# Reviewing a nanobody against acylphosphatase, one substitution at a time

The target is acylphosphatase from *Dolosicoccus paucivorans*, a small enzyme that hydrolyses acylphosphates. The binder is a nanobody, and it covers a mixed patch of helix and strand residues: greasy and aromatic side chains lie close to lysines and acids. A good partner therefore has to offer nonpolar surface and well-placed charge together. The structures here are predicted, and the verdicts on binding are computed from those predicted interfaces; nothing was measured.

Target sequence: MEDKGGRKLTTYHVIFKGHVQGVGFRAHVKSCCDLFNVPGTVRNKTNLDVEAYFQTNGKTFQALIDRIQRTAHRFVKINAIDWEIVNDETNYTTFKIIH

Starting nanobody sequence: QVQLVESGGGLVQAGGSLRLSCAASGRTRSIFNIGWFRQAQGKEREFVATINYVFEETYYTNSVKGRFTISRDDATNTVYLQMNSLKPEDTAIYYCAARVYLGGLSYSPPENYGYWGQGTQVTVSS

The predicted pose of the binder on its target:
């Protein structure tokens, strides 16, 4: 209807495309997630993309993505960000860099 | 790259209804916002309605509140504008437009839409 008292937790599946491997980007993503208290994972893909899962609410997700882009090191080049909501019943408790 | 195609325009009598469709293709997973705009002959393009994909909020210009409804179908990558109680003043070319997350730009003003459709004509006769 209108205002909700509590915020829904959602799993966002995100692909960062560009020059995003080998430039400290996964550590940057983790740092941003730790600042926002957003659990999930980030990993390098073999196609040179970076894949992340963020478990949070929509307003925090939008703010998180903005901060990741705005504060990335200048050698990081993000050419595209693809995102979708996924049915993920994993109970993420922390944010981890995985393989 | 995102491509948008509007459909559903036409001629309708005042008081009638039309449903416009905006079908998105290409890199649709980058889209976080779709808006409808309109341009009457001799006038500037004006904002009509928008939907945010991340938290499903909608916003309407005052002249259409209560008459128009924007909605989204994720399965078909299509956004709809249901237009009820149409008035001759609603006569215009209607455009859909998209905002996407792009590298180097994480935040844009609500009015800054990067991709546009070709438009569909709506004509409301008295």
């Amino acid at each position: 209807m209108e205002d909700k008292g509590g915020r829904k937790l959602t799993t966002y599946h995100v692909i960062f495309k560009g020059h995003v491997q080998g430039v400290g980007f996964r550590a940057h993503v983790k740092s941003c997630c730790d600042l926002f208290n957003v659990p999930g994972t980030v990993r390098n893909k073999t196609n040179l993309d970076v894949e992340a899962y963020f478990q949070t609410n929509g307003k925090t997700f939008q703010a998180l993505i903005d901060r990741i882009q705005r504060t990335a090191h200048r050698f990081v080049k993000i050419n595209a960000i693809d995102w979708e909501i996924v049915n993920d019943e994993t109970n993420y408790t922390t944010f981890k860099i995985i393989h | 790259q995102v491509q948008l195609v509007e459909s559903g325009g036409g001629l309708v009598q005042a008081g009638g209804s039309l449903r416009l469709s905006c079908a998105a293709s290409g890199r649709t997973r980058s889209i976080f916002n779709i808006g409808w705009f309109r341009q009457a002959q001799g006038k500037e393009r004006e904002f009509v309605a928008t939907i945010n994909y991340v938290f499903e909020e909608t916003y309407y210009t005052n002249s259409v509140k209560g008459r128009f409804t924007i909605s989204r179908d994720d399965a078909t990558n299509t956004v709809y504008l249901q237009m009820n109680s149409l008035k001759p003043e609603d006569t215009a070319i209607y455009y859909c437009a998209a905002r996407v997350y792009l590298g180097g730009l994480s935040y844009s003003p609500p009015e800054n839409y990067g991709y546009w459709g070709q438009g569909t004509q709506v004509t409301v006769s008295s």

Residues are numbered sequentially along each chain as shown, not by an antibody scheme.

In the starting design, the first binding loop works the strand side. The binder's Arg27 pairs with the target's Asp82 but also sits near Lys17, a like charge. The binder's Arg29 forms a salt bridge with Glu84 and backbone hydrogen bonds with Trp83. Ser30 hydrogen-bonds to Asp82, and the backbone of Ile31 bonds to Trp83. In the second loop, Tyr53 and Val54 lie against Trp83, Val54 also reaches Gly58 and Phe61, Phe55 covers Lys59 and Gln62, and Glu57 pairs with Lys59. In the third loop, Tyr101 rests on Ile65, Ile81 and Trp83.

Each step below applies one or two substitutions to the best design so far, called the reference. A step that improves on the reference replaces it; otherwise the reference stands.

## Step 1: F32L

The substitution swaps an aromatic ring for a smaller, branched nonpolar chain in the first loop. In the reference, the binder's Phe32 makes only light contact with the target's Gln62 and Trp83.

In this model, F32L appears to leave the binder worse at binding the target, so the starting design remains the reference. The variant's predicted placement is too uncertain to read new contacts from. One possible reason is the loss of an aromatic surface beside Trp83.

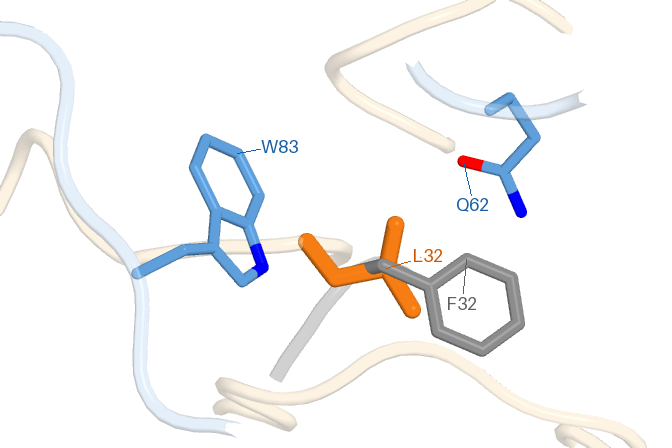
Close-up of F32L near the target's Gln62 and Trp83, with the old side chain in gray, the new one in orange and the target's residues in blue. Only one of the repeated predictions is pictured each time, with dashes for its possible hydrogen bonds; the discussion ignores those that don't recur across predictions.

## Step 2: R27T and L102Y

Two substitutions come together. R27T replaces a positive side chain that pairs with the target's Asp82 and lies along Lys17. L102Y puts a larger, polar-tipped aromatic in the third loop, where the binder's Leu102 grazes Gln69, Ile78 and Asn79.

The binder bearing R27T and L102Y is predicted to stick to the target worse than the reference, which is kept. No reliable contacts can be assigned to either new residue. Threonine cannot replace arginine's charge opposite Asp82, which may contribute, but the two effects cannot be separated.

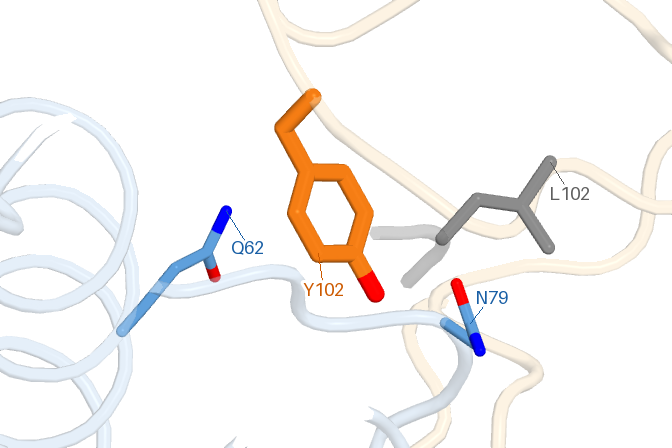
Close-up of L102Y, laid onto the earlier design's pose, with the target's Gln62 and Asn79.

## Step 3: I31W

This substitution places a bulky aromatic in the first loop. The binder's Ile31 touches the target through its backbone, which hydrogen-bonds to Trp83.

For the I31W variant, we'd expect binding to be weaker than the reference's, and the substitution is not carried forward. The model does not settle on a trustworthy position for Trp31. Tryptophan's bulk may disturb a stretch of loop that matters mainly for its backbone, though the contacts cannot confirm this.

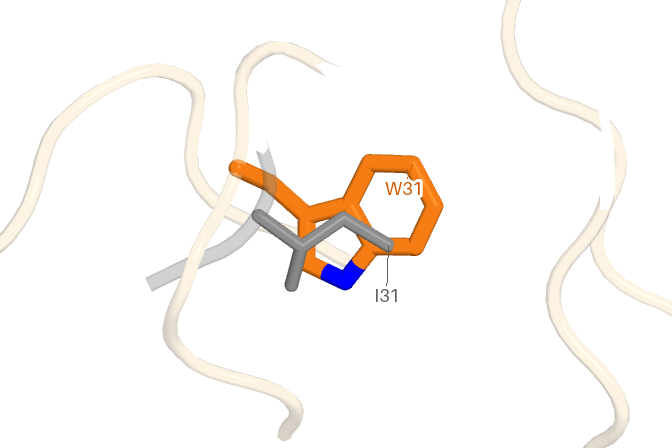
Close-up of I31W, laid onto the earlier design's pose, with no target residue close enough to be drawn.

## Step 4: R29L and F32I

Both substitutions fall in the first loop. The binder's Arg29 lies along the target's Asp82 and Glu84, forms a salt bridge with Glu84 and shares backbone hydrogen bonds with Trp83. Phe32 lightly touches Gln62 and Trp83. The replacements are both nonpolar and uncharged.

Tried R29L with F32I; binding to the target drops, per model, and the reference is unchanged. The interface is not predicted firmly enough to list contacts for Leu29 or Ile32. Leucine has no charge to offer Glu84, a likely part of the cost, although F32I may share the blame.

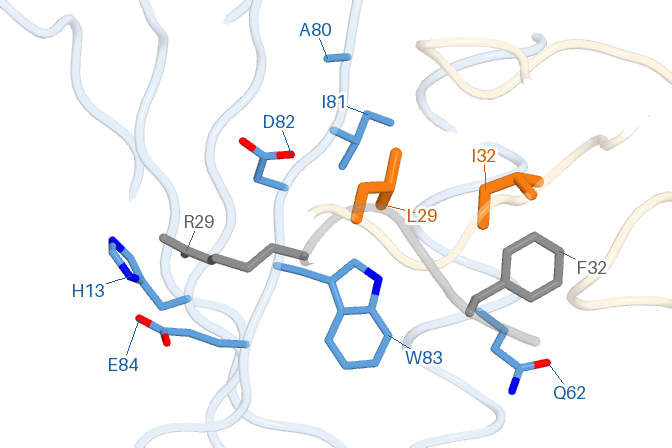
Close-up of R29L and F32I around the target's Gln62, Asp82, Trp83 and Glu84.

## Step 5: R29Y and F55N

R29Y exchanges the same arginine, with its Glu84 salt bridge and Trp83 backbone bonds, for an uncharged aromatic. F55N replaces a second-loop phenylalanine, which covers the target's Lys59 and Gln62, with a small polar residue.

In this model, R29Y and F55N together appear to leave the binder worse at binding the target, and neither is kept. Again, the predicted pose is too unsure to support a contact list. Tyrosine cannot supply arginine's positive charge, and asparagine offers less nonpolar surface; either could matter.

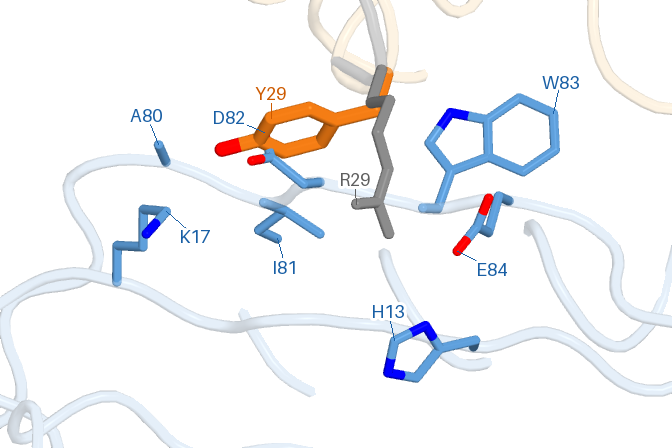
Close-up of R29Y, laid onto the earlier design's pose, with the target's Asp82, Trp83 and Glu84 among the residues drawn.

## Step 6: N33A and Y101T

N33A trims a first-loop residue that has no steady contact with the target. Y101T replaces a large aromatic in the third loop, which rests on the target's Ile65, Ile81 and Trp83, with a small polar residue.

The binder bearing N33A and Y101T is predicted to stick to the target better than the reference, so both substitutions are carried forward. The listed contacts do not explain it: Ala33 still has no steady contact, Thr101 only brushes Gln69, and Phe55 no longer lies against Gln62. A smaller residue at 101 may let neighbouring side chains settle better, but the gain belongs to the pair.

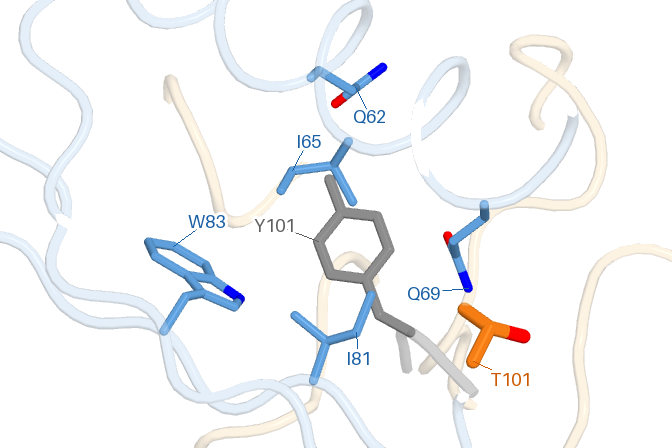
Close-up of Y101T with the target's Gln62, Ile65, Gln69, Ile81 and Trp83.

## Step 7: L102R

This single substitution gives the third loop a long, positively charged side chain. In the new reference, the backbone of the binder's Leu102 hydrogen-bonds to the target's Gln69.

For the L102R variant, we'd expect binding to be far weaker than the reference's, and Leu102 stays. The contacts of Arg102 cannot be resolved with any confidence. The likeliest objection is to the charge and length of arginine where a compact nonpolar side chain sat.

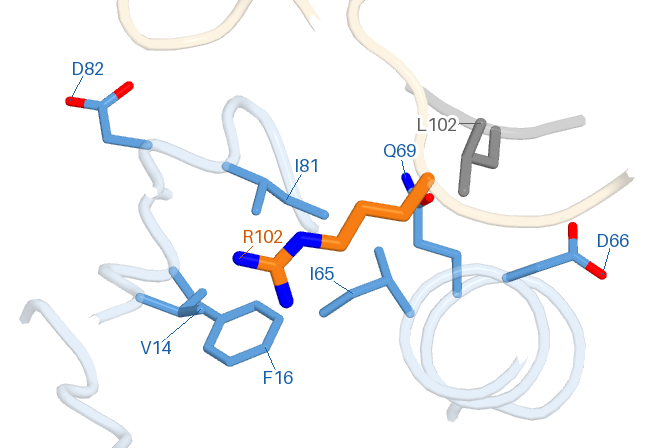
Close-up of L102R, laid onto the earlier design's pose, with the target's Ile65, Asp66, Gln69 and Ile81 among the residues drawn.

## Step 8: F32V and L102K

F32V shortens a side chain that, in the current reference, lies against the target's Phe61, Ile65, Ile81 and Trp83. L102K introduces a positive charge at the residue whose backbone bonds to Gln69.

Tried F32V with L102K; binding to the target drops sharply, per model, and the reference holds. Neither new residue has a dependable predicted position. Valine covers less nonpolar surface than phenylalanine, while lysine brings charge to position 102. Both are plausible costs, and this step cannot divide them.

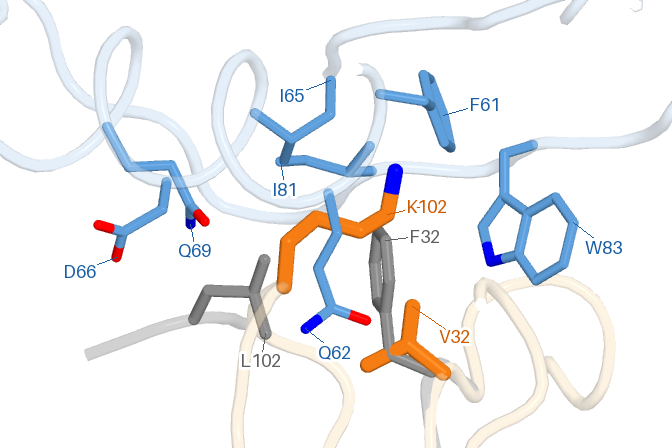
Close-up of L102K and F32V, laid onto the earlier design's pose, with the target's Phe61, Ile65, Gln69 and Trp83 among the residues drawn.

## Step 9: F32I and E57P

F32I again removes the ring that lies among the target's Phe61, Ile65, Ile81 and Trp83. E57P replaces a second-loop acid, now only grazing Lys59, with a rigid, uncharged proline.

In this model, F32I and E57P appear to leave the binder far worse at binding the target, so both are dropped. The prediction gives no firm view of the altered interface. Losing the aromatic ring from a largely nonpolar pocket is one candidate reason; the contribution of E57P remains unknown.

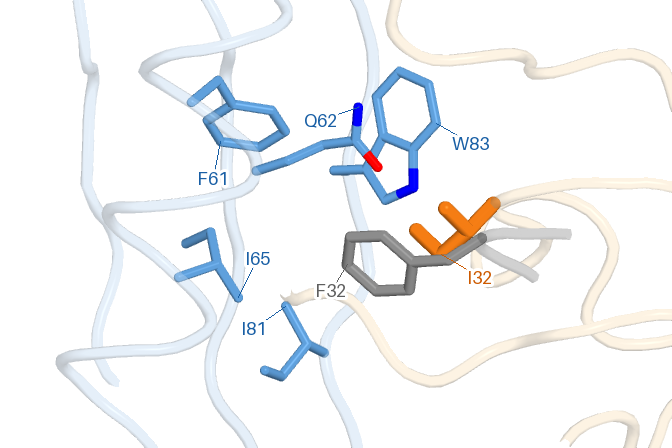
Close-up of F32I with the target's Phe61, Gln62, Ile65, Ile81 and Trp83.

## Step 10: N52D and L105D

Both substitutions introduce a negative charge. The binder's Asn52, in the second loop, hydrogen-bonds to the target's Gln62. Leu105, in the third loop, lies against Asp66.

The binder bearing N52D and L105D is predicted to stick to the target worse than the reference, which is retained. Asp52 keeps the hydrogen bond to Gln62, but Asp105 has no steady contact, and Val54 loses its touch on Tyr12. An acid at 105 would face the like charge of Asp66, a reasonable suspect, though the substitutions were not tested apart.

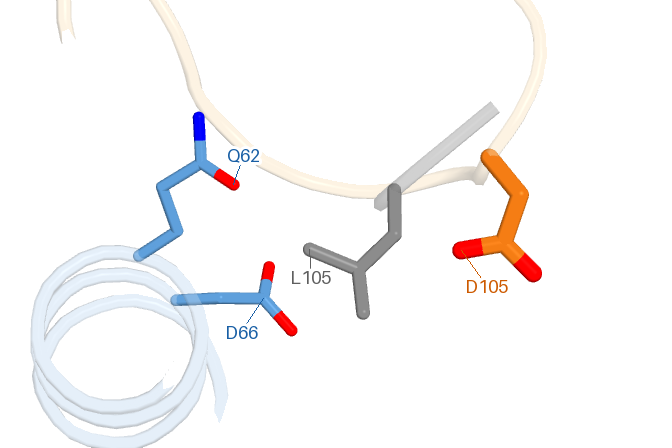
Close-up of L105D with the target's Gln62 and Asp66.

## Step 11: G103I and Y107F

G103I adds a branched nonpolar side chain to the third loop, where the binder's Gly103 just brushes the target's Asp66. Y107F removes a hydroxyl from a tyrosine that hydrogen-bonds to Gln62.

For the variant with G103I and Y107F, we'd expect binding to be stronger than the reference's, and it becomes the new reference. Ile103 now lies against Gln69, and Phe107 rests on Gln62 in place of the hydrogen bond. Phe55 also regains Gln62, and the backbone of Gly104 bonds to Asp66. The added nonpolar surface may help, but credit stays with the pair.

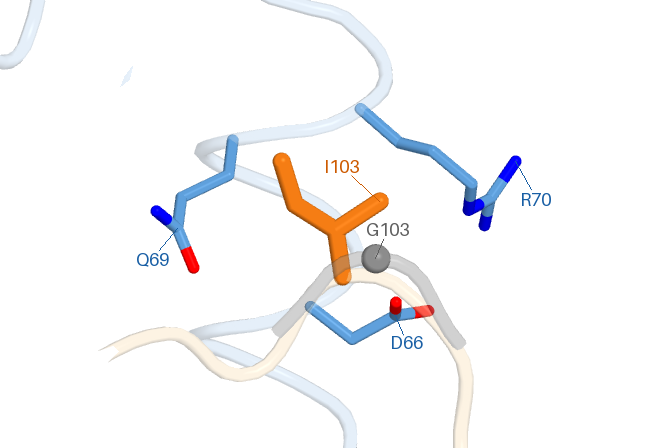
Close-up of G103I with the target's Asp66, Gln69 and Arg70.

## Step 12: R29T

This substitution tests position 29 alone. The binder's Arg29 forms a salt bridge with the target's Glu84 and a backbone-to-backbone hydrogen bond with Trp83. Threonine is short and uncharged.

Tried R29T; binding to the target falls steeply, per model, and Arg29 is kept. The new residue's contacts are left undetermined. Threonine cannot form the salt bridge to Glu84, which is the simplest explanation and agrees with the earlier results for leucine and tyrosine here.

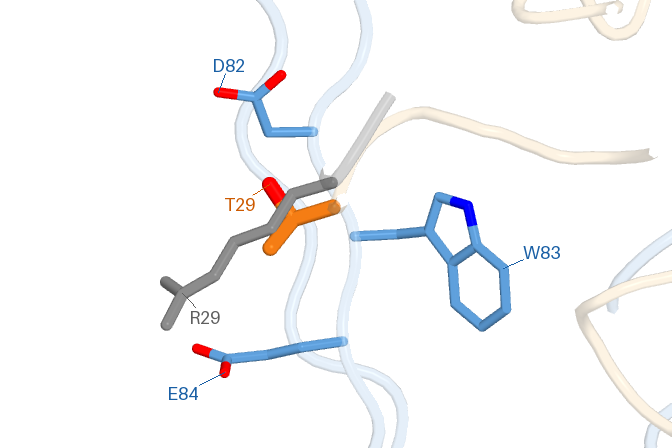
Close-up of R29T, laid onto the earlier design's pose, with the target's Asp82, Trp83 and Glu84.

## Step 13: F55I

F55I replaces an aromatic ring in the second loop with a smaller, branched nonpolar chain. The binder's Phe55 covers the target's Gly58, Lys59 and Gln62.

In this model, F55I appears to leave the binder far better at binding the target, and it is carried forward. Ile55 still covers Gly58 and Lys59 but gives up Gln62, and Phe107 also loses its firm contact there. Fewer contacts do not explain a large gain; a more compact nonpolar fit is possible, but remains a guess.

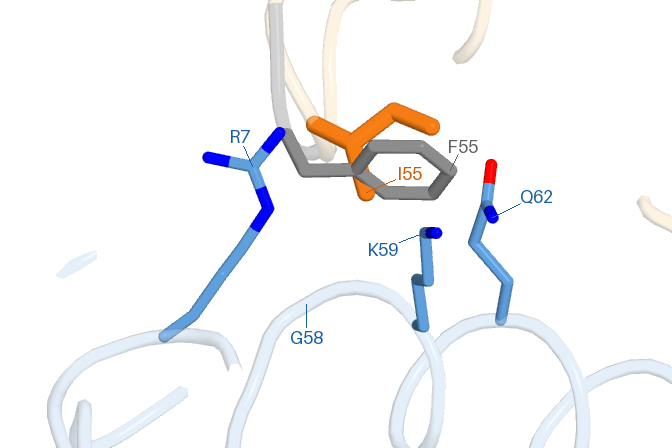
Close-up of F55I with the target's Arg7, Gly58, Lys59 and Gln62.

## Step 14: V54P and L102M

V54P puts a rigid residue in place of the binder's Val54, which touches the target's Gly58, Phe61, Gln62 and Trp83. L102M substitutes a flexible nonpolar chain for Leu102, which lies against Gln62 and Ile65 while its backbone bonds to Gln69.

The binder bearing V54P and L102M is predicted to stick to the target far worse than the reference, so neither is adopted. Pro54 loses Gly58, and Met102 gains Asp66 but loses the backbone bond to Gln69. Ile103 also leaves Gln69, and Gly104 loses its bond to Asp66. Several other contacts appear, including Phe32 on Ile65, so contact tallies alone do not settle the cause.

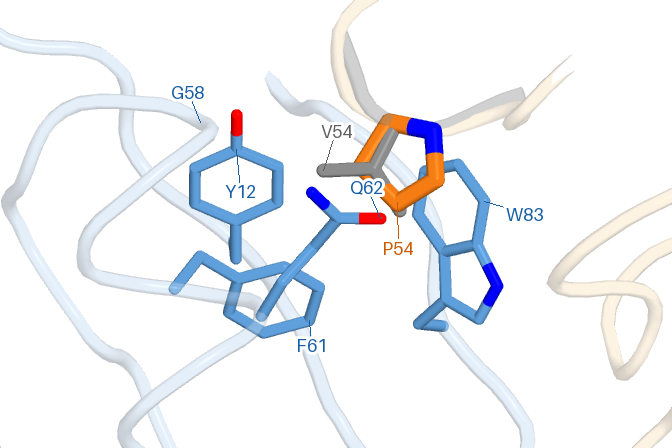
Close-up of V54P with the target's Tyr12, Gly58, Phe61, Gln62 and Trp83.

## Step 15: V54A

Here position 54 changes alone, from valine to the smaller alanine. The binder's Val54 lies against the target's Gly58, Phe61, Gln62 and Trp83.

For the V54A variant, we'd expect binding to be weaker than the reference's, and valine remains. Ala54 keeps Phe61 and Gln62 but loses Gly58 and Trp83. Its backbone gains a hydrogen bond to Tyr12, and Phe32 reaches Phe61. The reduced nonpolar surface probably outweighs those gains.

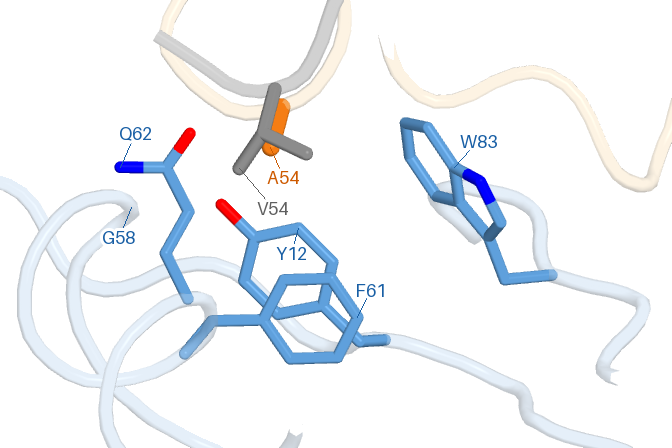
Close-up of V54A with the target's Tyr12, Gly58, Phe61, Gln62 and Trp83.

## Step 16: I55A and F107G

Both substitutions remove nonpolar bulk. The binder's Ile55 covers the target's Gly58 and Lys59, and Phe107 lightly touches Gln62.

Tried I55A with F107G; binding to the target drops sharply, per model, and the reference stands. Ala55 only grazes Gly58, Lys59 and Gln62, while Gly107 has no steady contact. Glu57 regains a salt bridge with Lys59, but the backbone bond from Leu102 to Gln69 disappears. Lost nonpolar cover is a likely factor, without showing which position matters more.

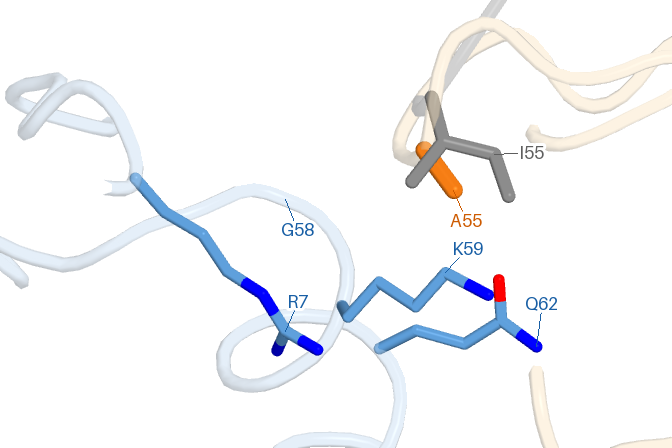
Close-up of I55A with the target's Arg7, Gly58, Lys59 and Gln62.

## Step 17: I31W and F32W

Two neighbouring first-loop residues become tryptophan. The binder's Ile31 bonds to the target's Trp83 through its backbone, and Phe32 lies against Ile81 and Trp83.

In this model, I31W and F32W appear to leave the binder far worse at binding the target, and the reference is unchanged. Trp31 keeps its backbone bond, and Trp32 touches Phe61, Ile65 and Trp83 but not Ile81. Arg29 gains contact with Glu84, while Arg27 no longer lies along Lys17. Excess bulk is a fair suspicion, since new aromatic contacts bring no predicted benefit.

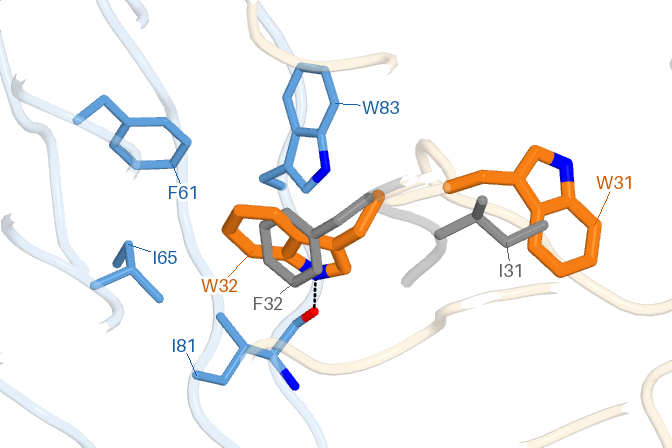
Close-up of F32W and I31W with the target's Phe61, Ile65, Ile81 and Trp83.

## The best design and what the target wants

The overall best is the design reached at step 13, carrying N33A, Y101T, G103I, Y107F and F55I. It is predicted to bind far better than the starting nanobody.

Best design sequence: QVQLVESGGGLVQAGGSLRLSCAASGRTRSIFAIGWFRQAQGKEREFVATINYVIEETYYTNSVKGRFTISRDDATNTVYLQMNSLKPEDTAIYYCAARVTLIGLSFSPPENYGYWGQGTQVTVSS

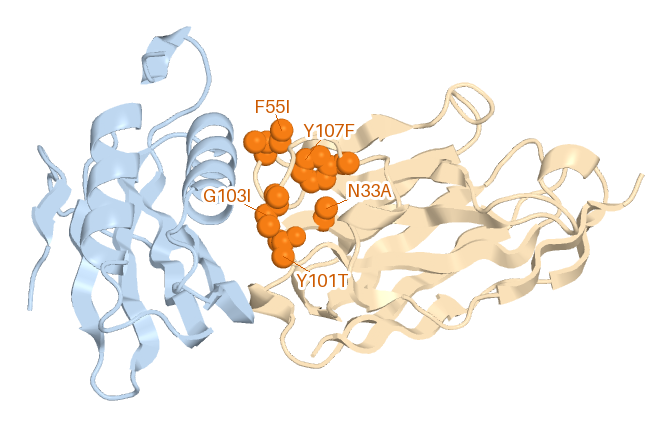
The whole final complex, with the target in pale blue, the binder in pale orange and the side chains that differ from the start as orange spheres.

On the strand side, the predictions favor a positive charge at binder position 29, facing the target's Glu84; every uncharged replacement does worse, including threonine alone. Arg27 plausibly plays a similar role opposite Asp82, but it was changed only alongside another residue. Position 31 favors isoleucine over tryptophan. Position 32 favors phenylalanine: leucine alone does worse, and isoleucine, valine and tryptophan fail in combinations.

On the helix side, the predictions favor compact nonpolar side chains. Valine suits position 54 better than alanine, and proline did poorly in a pair. Isoleucine at 55 is the clearest single gain over phenylalanine; asparagine and alanine fared badly there, though never alone. Leucine suits position 102, where arginine alone is strongly disfavored and lysine, tyrosine and methionine also fail in pairs. Leu105 is best left nonpolar, with an acid near Asp66 a probable hazard.

Some lessons stay joint. Ala33 with Thr101, and Ile103 with Phe107, are favored as pairs, and their separate contributions are unknown. For the next design, the predictions favor keeping the arginine at 29, preserving nonpolar shape at 32, 54, 55 and 102, and avoiding both added charge at 102 and extra bulk at 31. Counting contacts is not enough: the largest single-step gain came with fewer of them.